The target was a bacterial addiction module toxin of the RelE/StbE family. Its site was a patch of helix and loop beside a pair of strand residues, and the binder was an antibody Fv.

Target sequence: MEVAFSKSFKKEFSKRIKSTPSEKEFWTKLEIFIADPFHQLLKTHKLSGKLKGLWSFSVEYDVRVIFYITKDKPKKAVFVDIGTHHEVY

Starting design: VH: EVQLVQSGPEVKKPGASIKVSCRASGYTFTDYGITWVRQAPGQGLEWMGWIRPVDGYDNSAQKFQGRVTMTTDTSTSTAYMEVRSLRSDDTAVYYCARGDGGGGNSGRLDYWGQGTLVTVSS VL: DIVMTQSPLSLPVTLGQPASISCRSSRGLKKVAGKLPLNWFQQRPGQSPRRLIHNASNRASGVPDRFSGSGSRTDFTLKISRVEAEDVGVYYCMQDYSETGTFGQGTKVEIK

Structure prediction before any mutation:
């Protein structure tokens, strides 16, 4: 899976994740995601309601990445938000 | 007791479409992906694509993109694979196989259907 | 796409003797969450394929211990320590490293 970081993702990553213990876990989960975005450890799922059309995967217990998948060939995942459950939902 | 039971053999003319069904039983259908594999007569296995019943996400080999549609019906625990614009070189046995639990890619393919022979001839 | 190349494509063996099948990938297969994304399948004449090996070396349930897998990165091997009559068929390696899997061409094992 090809991955791109949106401007909004970079902003929230710098604010919420950079230089915290979650940063190391994010890079670990990103490796898994690139190989298999639906790996069991990621708990990837579609979102509903206001976030319909977006997906979520778990970095760790309370930290998730919000993304969408493009219709391009090959498909790309675009990361748009990261943070705790309350921060991103 | 996991079983994947496929629809019966079919004969089609070039330009037609075929929709093969794969009914799953013995497990929670939405917990596992379904992969489609074909085998032309006397040839090897060819990976076609996979679909997640839980959310409908699918992907296919580049060769099949644009001609193959995969769907599921969770109410009947059934996966479907449709090939459009059939050619004589689409003559093959088509298999469904269960992927790894919750898995995104083809997975480990631990259970296989019996195969569906599709013959494309004029 | 990751190309999987098997050798030999035809393998006549004497009953009770060892057999060895090679599988090479066009890209290095790295572990994903501690698991090598390489699988082996057996297809007996007239039957659907069945899984033999996953994670490059783990036997699937019900697979006899005369089957073993090994290897890493680009080079993988399936071995049968003592070939039995029921082992006749075609053997395939398959990568699940990328989102789209690929099979090797197959190796036909026959009793000579």
């Amino acid at each position: 899976m090809e991955v791109a970081f949106s401007k909004s993702f970079k902003k929230e990553f710098s604010k919420r994740i950079k230089s915290t213990p979650s940063e190391k876990e994010f890079w670990t989960k990103l490796e898994i995601f690139i190989a298999d975005p639906f790996h069991q450890l990621l708990k990837t799922h579609k979102l509903s309601g206001k976030l319909k059309g977006l997906w979520s995967f778990s970095v760790e217990y309370d930290v998730r990445v919000i993304f969408y998948i493009t219709k391009d060939k090959p498909k790309k995942a675009v990361f748009v938000d990261i943070g705790t459950h309350h921060e991103v939902y | 007791e996991v079983q994947l039971v496929q629809s019966g053999p079919e004969v089609k003319k070039p330009g037609a479409s075929i929709k093969v069904s794969c009914r799953a039983s013995g497990y929670t259908f939405t917990d596992y992906g379904i992969t489609w594999v074909r085998q032309a007569p006397g040839q090897g296995l060819e990976w076609m694509g996979w679909i997640r019943p839980v959310d409908g996400y699918d992907n296919s080999a580049q060769k099949f993109q644009g001609r193959v549609t995969m769907t599921t019906d969770t109410s009947t625990s059934t996966a479907y694979m449709e090939v459009r614009s059939l050619r004589s070189d689409d003559t093959a046995v088509y298999y469904c196989a269960r992927g790894d639990g919750g898995g995104g890619n083809s997975g480990r393919l631990d259970y296989w259907g019996q195969g569906t022979l599709v013959t494309v001839s004029s | 796409d990751i190309v999987m190349t098997q050798s030999p494509l035809s393998l006549p063996v004497t009953l009770g003797q060892p057999a060895s099948i090679s599988c090479r990938s066009s890209r290095g297969l790295k572990k994903v969450a501690g698991k090598l994304p390489l699988n082996w399948f057996q297809q007996r004449p007239g039957q659907s394929p069945r899984r033999l090996i996953h994670n490059a070396s783990n036997r699937a349930s019900g697979v006899p211990d005369r089957f073993s897998g090994s290897g890493s990165r680009t080079d993988f091997t399936l071995k049968i320590s003592r070939v039995e009559a029921e082992d006749v068929g075609v053997y395939y390696c398959m990568q699940d490293y990328s989102e789209t899997g690929t099979f090797g061409q197959g190796t036909k094992v026959e009793i000579k």

Residues are numbered sequentially along each chain, not by an antibody scheme. Every structure and binding outcome described here came from computational prediction, and none was measured.

At the start, heavy Trp50, Arg52 and Tyr57 in CDR-H2 gathered around target Phe38. Heavy Asp55 lay against target Lys46 and Trp55, while heavy Asp58 and Gly104 made backbone hydrogen bonds to target Lys75 and Asp36, respectively. CDR-L1 rested on target Ile32 and Ala35.

Round 1 made light A33P and S98V. Light Ala33 had packed on target Ile32, and Ser98, in CDR-L3, had grazed target Ala35. The pair was predicted to strengthen binding, and this design became the incumbent. Light Pro33 now lay on target Leu41, while Val98 remained peripheral. Light Val32 traded target Ala35 for His39, light Tyr97 settled on target Ala35, and heavy Asn59 met target Lys75. Proline may have stiffened CDR-L1 in a useful shape, though neither replacement was tested alone.

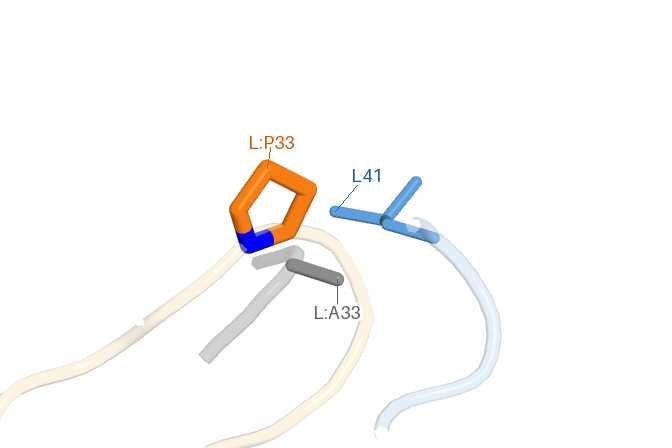
Light A33P beside target Leu41, with the old binder laid onto the new pose, the old side chain gray, the new one orange and the target blue. These views use one predicted model apiece and draw its polar contacts as dashes; the text goes by what most predictions agree on, which may be fewer bonds.

Round 2 combined heavy Y57E and G101I with light P33R and Y97L. Heavy Tyr57 had covered target Phe38, Trp55, Ile69 and Lys75, and heavy Gly101 had brushed target Gln40. Light Pro33 and Tyr97 had rested on target Leu41 and Ala35. The variant was expected to be a far weaker binder and was dropped. It could not be placed reliably, plausibly because charged side chains had entered two largely nonpolar contacts.

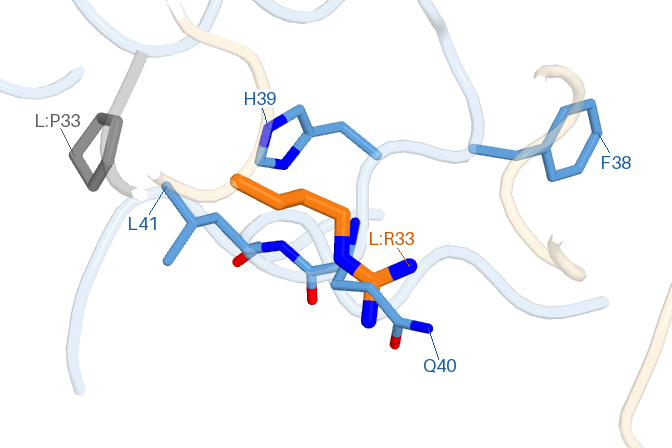
Light P33R overlaid on the incumbent's pose, near target Phe38, His39, Gln40 and Leu41.

Round 3 tried heavy Y57N alone, replacing the ring that spanned target Phe38, Trp55, Ile69 and Lys75. The calculation strongly disfavored it. No dependable pose emerged, suggesting that a short polar amide could not stand in for a broad aromatic face on this patch.

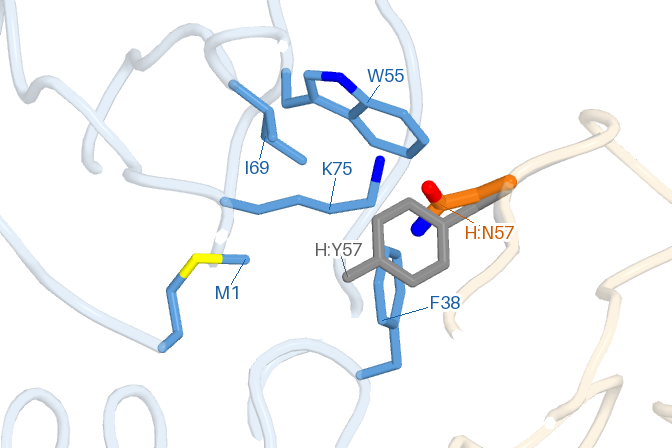
Heavy Y57N overlaid on the incumbent's pose, near target Phe38, Trp55, Ile69 and Lys75.

Round 4 made heavy G104S in CDR-H3, where the glycine by now only skimmed target Asp36 and Phe38. Predicted binding was essentially unchanged, and the incumbent stayed. Serine skimmed the same residues, apparently fitting without adding anything.

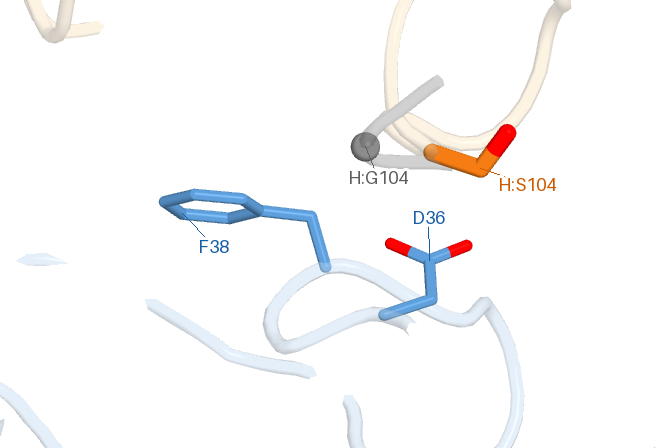
Heavy G104S beside target Asp36 and Phe38.

Round 5 repeated heavy G104S, at the edge of target Asp36 and Phe38, and added light K31S, whose lysine had no lasting target contact. The combination was computed to be about neutral and was not kept. Contacts at both positions stayed as before, so light Lys31 seemed dispensable.

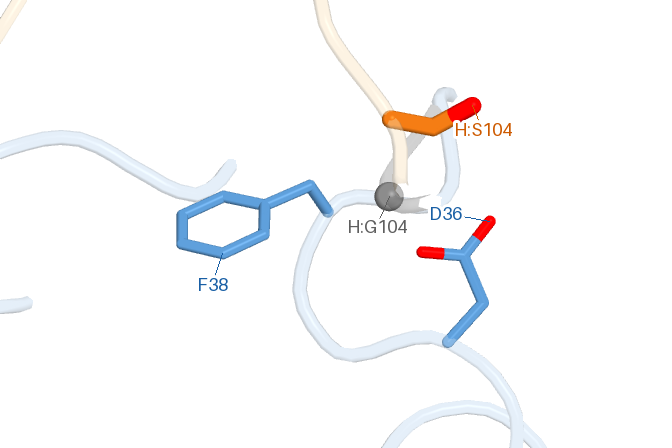
Heavy G104S with target Asp36 and Phe38 alongside.

Round 6 paired heavy R52L with G103Y. The arginine had leaned on target Phe38, which the glycine had touched faintly. This design was predicted to bind far more weakly and was set aside. Its pose was uncertain. Leucine may have lacked the reach and flat guanidinium group of arginine, or tyrosine may have crowded the loop.

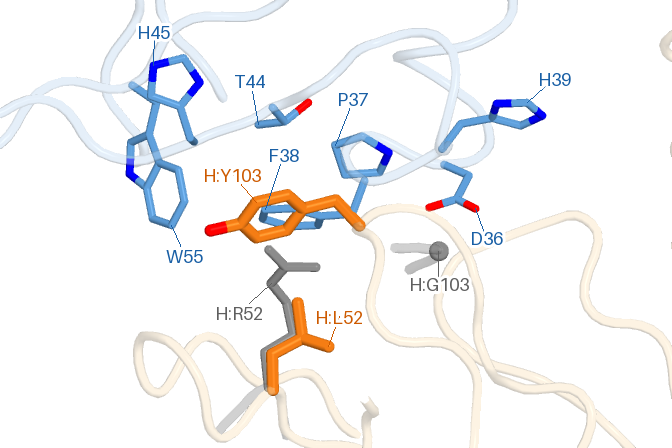
Heavy G103Y and R52L overlaid on the incumbent's pose, near target Asp36, Phe38, His39 and Trp55.

Round 7 introduced heavy G103S and G104Y with light K30V and K35Y. Both glycines had bordered target Phe38, and Gly104 also target Asp36. Light Lys30 and Lys35 had formed salt bridges with target Glu31 and Asp36, respectively. The set was computed to be highly unfavorable, leaving the incumbent in place. With no trustworthy pose, the removal of both charge pairs and the added bulk in CDR-H3 remained possible causes.

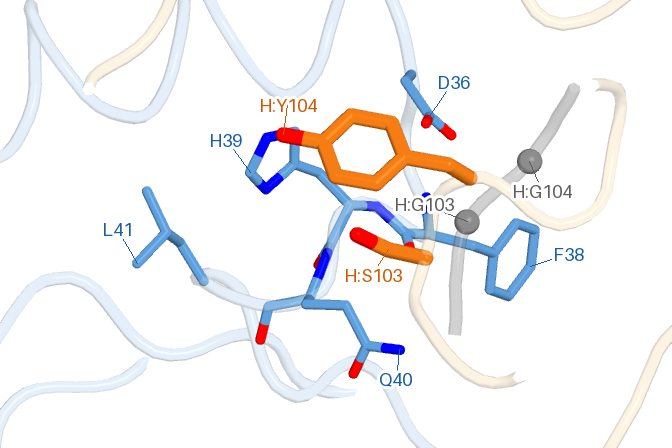
Heavy G104Y and G103S overlaid on the incumbent's pose, near target Asp36, Phe38, His39 and Gln40.

Round 8 brought heavy G103P and G104S together with light K30R and D96F. The glycines had fringed the target loop at Asp36 and Phe38, light Lys30 had paired with target Glu31, and light Asp96 had no regular partner on the target. The replacements were predicted to weaken binding and were discarded. Light Arg30 kept the salt bridge and heavy Ser104 packed against target Phe38, while heavy Pro103 and light Phe96 held no steady contact. These contacts did not clearly explain the decline.

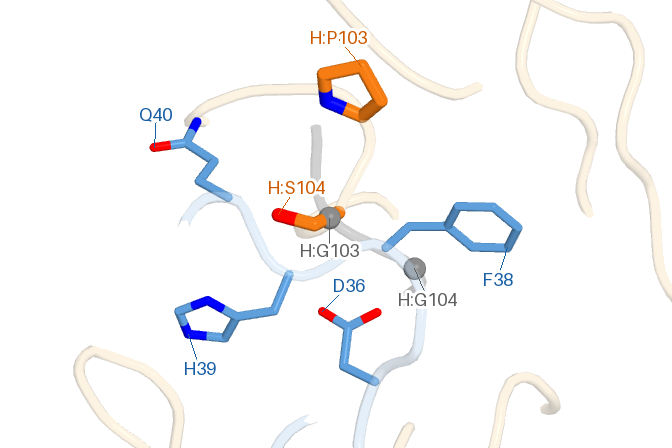
Heavy G104S and G103P beside target Asp36, Phe38, His39 and Gln40.

Round 9 made heavy D55F and the reversion light P33A. The aspartate had lain on target Lys46 and Trp55, and the proline on target Leu41. The result was expected to be a much weaker binder and was not adopted. Heavy Phe55 met target Phe38 and Trp55, and light Ala33 returned to target Ile32. Heavy Trp50 lost target Phe38, and heavy Asn59 lost target Lys75. Target Asp36 gained a salt bridge from heavy Arg52 but also a like-charged neighbor in heavy Asp100. The new ring may have disturbed the CDR-H2 packing, though the reversion could share the blame.

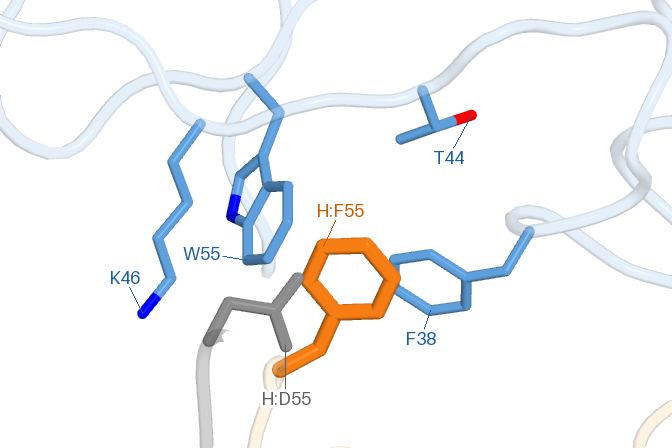
Heavy D55F among target Phe38, Thr44, Lys46 and Trp55.

Round 10 combined heavy N105S with light K31S, K35Q and V98S. Target Asp36 had been grazed by heavy Asn105 and salt-bridged by light Lys35. Light Val98 had brushed target Ala35, and light Lys31 had no stable contact. The design was predicted to bind more tightly and became the incumbent. Heavy Ser105 hydrogen-bonded to target Asp36, and light Gln35 to target His39, which light Val32 no longer packed against. Light Ser98 only skimmed target Ala35 and Asp36. The new hydrogen bonds may have more than repaid the lost salt bridge, but no single replacement could be credited.

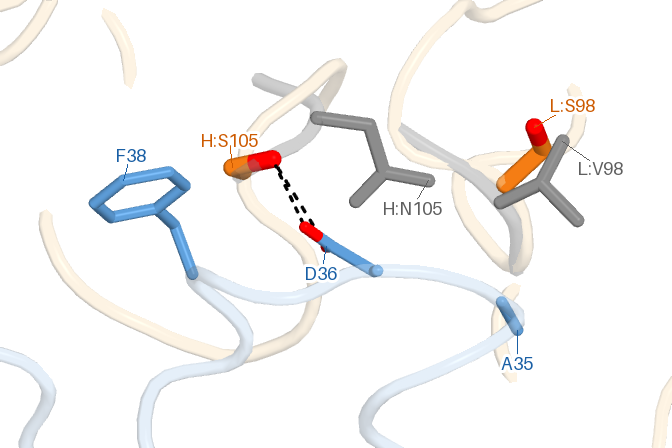
Heavy N105S and light V98S near target Ala35, Asp36 and Phe38, with the old binder laid onto the new pose.

Round 11 made heavy R52S, Y57L and D58Y with light E99R. Heavy Arg52 and Tyr57 had covered the patch around target Phe38, and heavy Asp58 had made a backbone hydrogen bond to target Lys75. Light Glu99 had bonded backbone to backbone with target Ala35 while lying over Asp36 and Pro37. The variant was heavily disfavored by the calculation and went no further. It had no convincing pose, probably because CDR-H2 and CDR-L3 contacts were disrupted together.

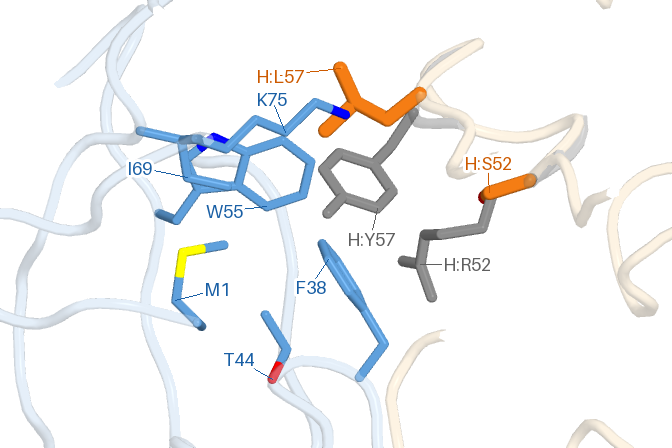
Heavy Y57L and R52S overlaid on the incumbent's pose, near target Phe38, Trp55, Ile69 and Lys75.

Round 12 tested light E99Y alone, at the glutamate running along target Ala35, Asp36 and Pro37. It was predicted to weaken binding greatly, and the glutamate stayed. The complex could not be modelled with confidence. Although the hydrogen bond belonged to the backbone, a bulky ring may have prevented the close approach it required.

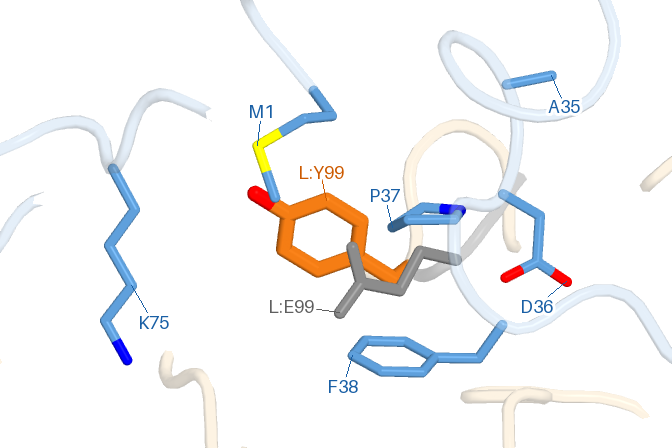
Light E99Y beside target Ala35, Asp36, Pro37 and Phe38.

Round 13 joined heavy G101D and S105M to light V32L and D96N. Heavy Ser105 had hydrogen-bonded to target Asp36, and light Val32 had nestled against target Ile32 and Leu41. The other two had no persistent contact. Binding was predicted to be far weaker, so the incumbent remained. No reliable pose was available, but methionine lacked the serine hydroxyl, and leucine may have overfilled the valine's space.

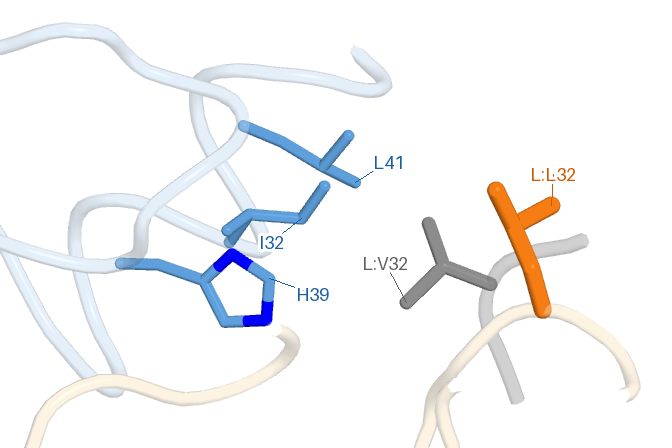
Light V32L overlaid on the incumbent's pose, near target Ile32, His39 and Leu41.

Round 14 made heavy W50V and G102L. The tryptophan had pressed on target Phe38, while the glycine had no consistent contact. This pair was computed to be very unfavorable and was rejected. Heavy Val50 no longer engaged the target, heavy Leu102 merely grazed target Gln40, and heavy Tyr57 lost target Lys75. Valine was probably too small to replace the indole, although its effect was not isolated.

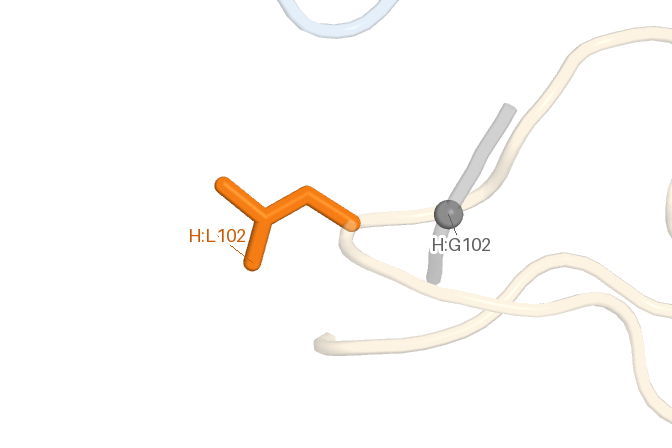
Heavy G102L, with the old binder laid onto the new pose and no target residue close enough to draw.

Round 15 tried light T100I, at a CDR-L3 threonine without steady target contact. The calculation favored it, and it was carried forward. Isoleucine also stayed off the target, and the salt bridge between light Lys30 and target Glu31 disappeared, so the contacts did not account for the gain. Better internal support for the loop bearing light Glu99 was one possibility.

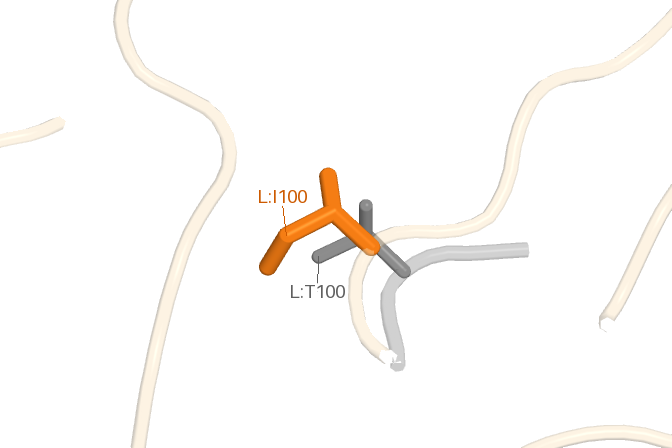
Light T100I, with no target residue near enough to be shown.

Round 16 paired heavy G102Q with light E99D. The glycine had by now come to brush target Gln40, and the glutamate had held its place along target Ala35, Asp36 and Pro37. The variant was expected to be a weaker binder and was not retained. In a shifted pose, light Asp99 kept only target Pro37, and light Val32 left target Leu41. Heavy Gln102 packed on target Gln40, and heavy Asp55, Tyr57 and Asp58 gained interactions with target Lys46, Met1 and Lys75, respectively. These additions apparently could not offset the loosened light-chain contacts, including the backbone hydrogen bond.

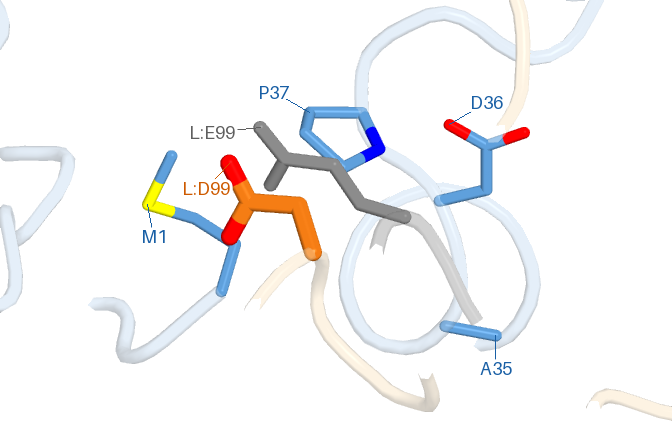
Light E99D beside target Met1, Ala35, Asp36 and Pro37.

Round 17 made heavy R52I and light V32Y. The arginine had flanked target Phe38, and the valine had sat among target Ile32, His39 and Leu41. Together they were predicted to weaken binding sharply, and neither was kept. The pose was unresolved. Isoleucine may have been too short for its contact, or tyrosine too large for its niche.

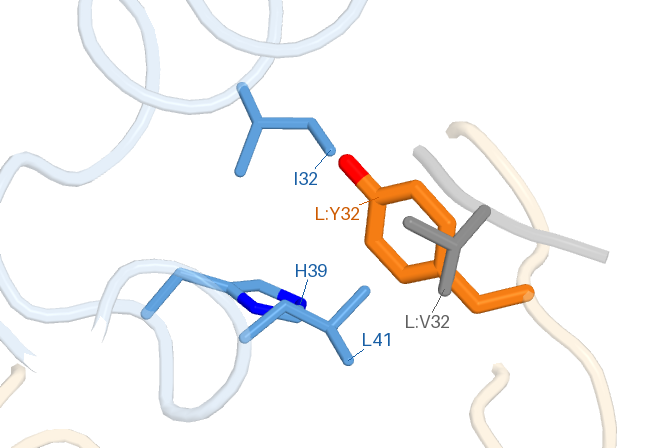
Light V32Y overlaid on the incumbent's pose, near target Ile32, His39 and Leu41.

Round 18 combined heavy D58L, G102S and S106G with light Y97K. The heavy residues had lightly touched target Lys75, Gln40 and Asp36, respectively, and light Tyr97 had covered target Ala35. The design was predicted to bind much more weakly, and the incumbent stood. No credible pose was found. Placing lysine against a nonpolar alanine was a plausible cost, as was extra flexibility in CDR-H3.

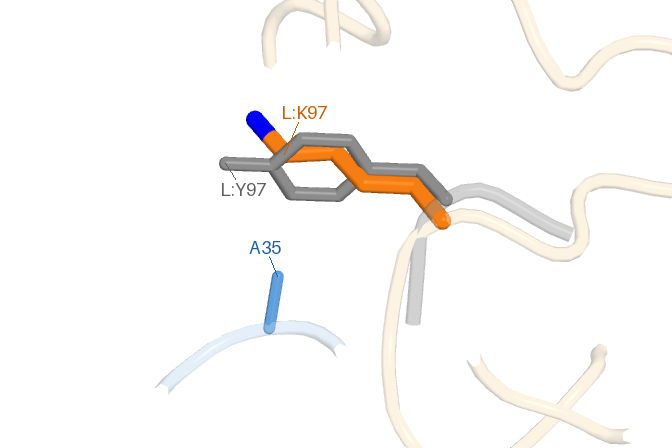
Light Y97K overlaid on the incumbent's pose, near target Ala35.

The best design overall came from round 15 and was expected to be a far stronger binder than the start, with a confidently predicted interface. It carried heavy N105S and light K31S, A33P, K35Q and T100I.

Final design: VH: EVQLVQSGPEVKKPGASIKVSCRASGYTFTDYGITWVRQAPGQGLEWMGWIRPVDGYDNSAQKFQGRVTMTTDTSTSTAYMEVRSLRSDDTAVYYCARGDGGGGSSGRLDYWGQGTLVTVSS VL: DIVMTQSPLSLPVTLGQPASISCRSSRGLKSVPGQLPLNWFQQRPGQSPRRLIHNASNRASGVPDRFSGSGSRTDFTLKISRVEAEDVGVYYCMQDYSEIGTFGQGTKVEIK

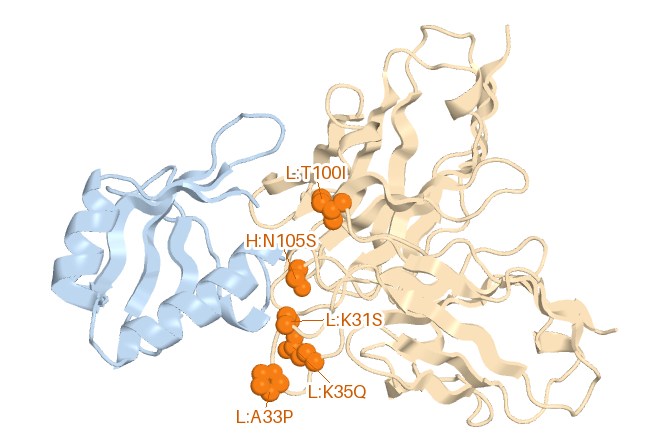
The whole final complex, with the target pale blue, the binder pale orange and the side chains that differ from the start as orange spheres.

For this target, the predictions favored broad side chains around its Phe38: heavy Trp50, Arg52 and Tyr57, with the tyrosine also reaching target Trp55, Ile69 and Lys75. They also favored glutamate at light 99, lying over target Asp36 and Pro37 with its backbone bonded to target Ala35. Heavy Tyr57 and light Glu99 had the clearest support, since a single replacement of either was computed to be very costly. Around this core, the preferred design placed compact light Val32 against target Ile32, His39 and Leu41, aromatic light Tyr97 on target Ala35, and heavy Asp55 by target Lys46 and Trp55.

Predicted gains came with isoleucine at light 100 and, within combined replacements, with proline at light 33 and neutral hydrogen-bonding residues at heavy 105 and light 35. The calculations argued against removing the ring at heavy 57 or putting one at light 99. With less certainty, because other replacements came along, they also disfavored shrinking heavy 50 or 52, enlarging light 32, shortening light 99 and adding bulk to the glycine run of CDR-H3.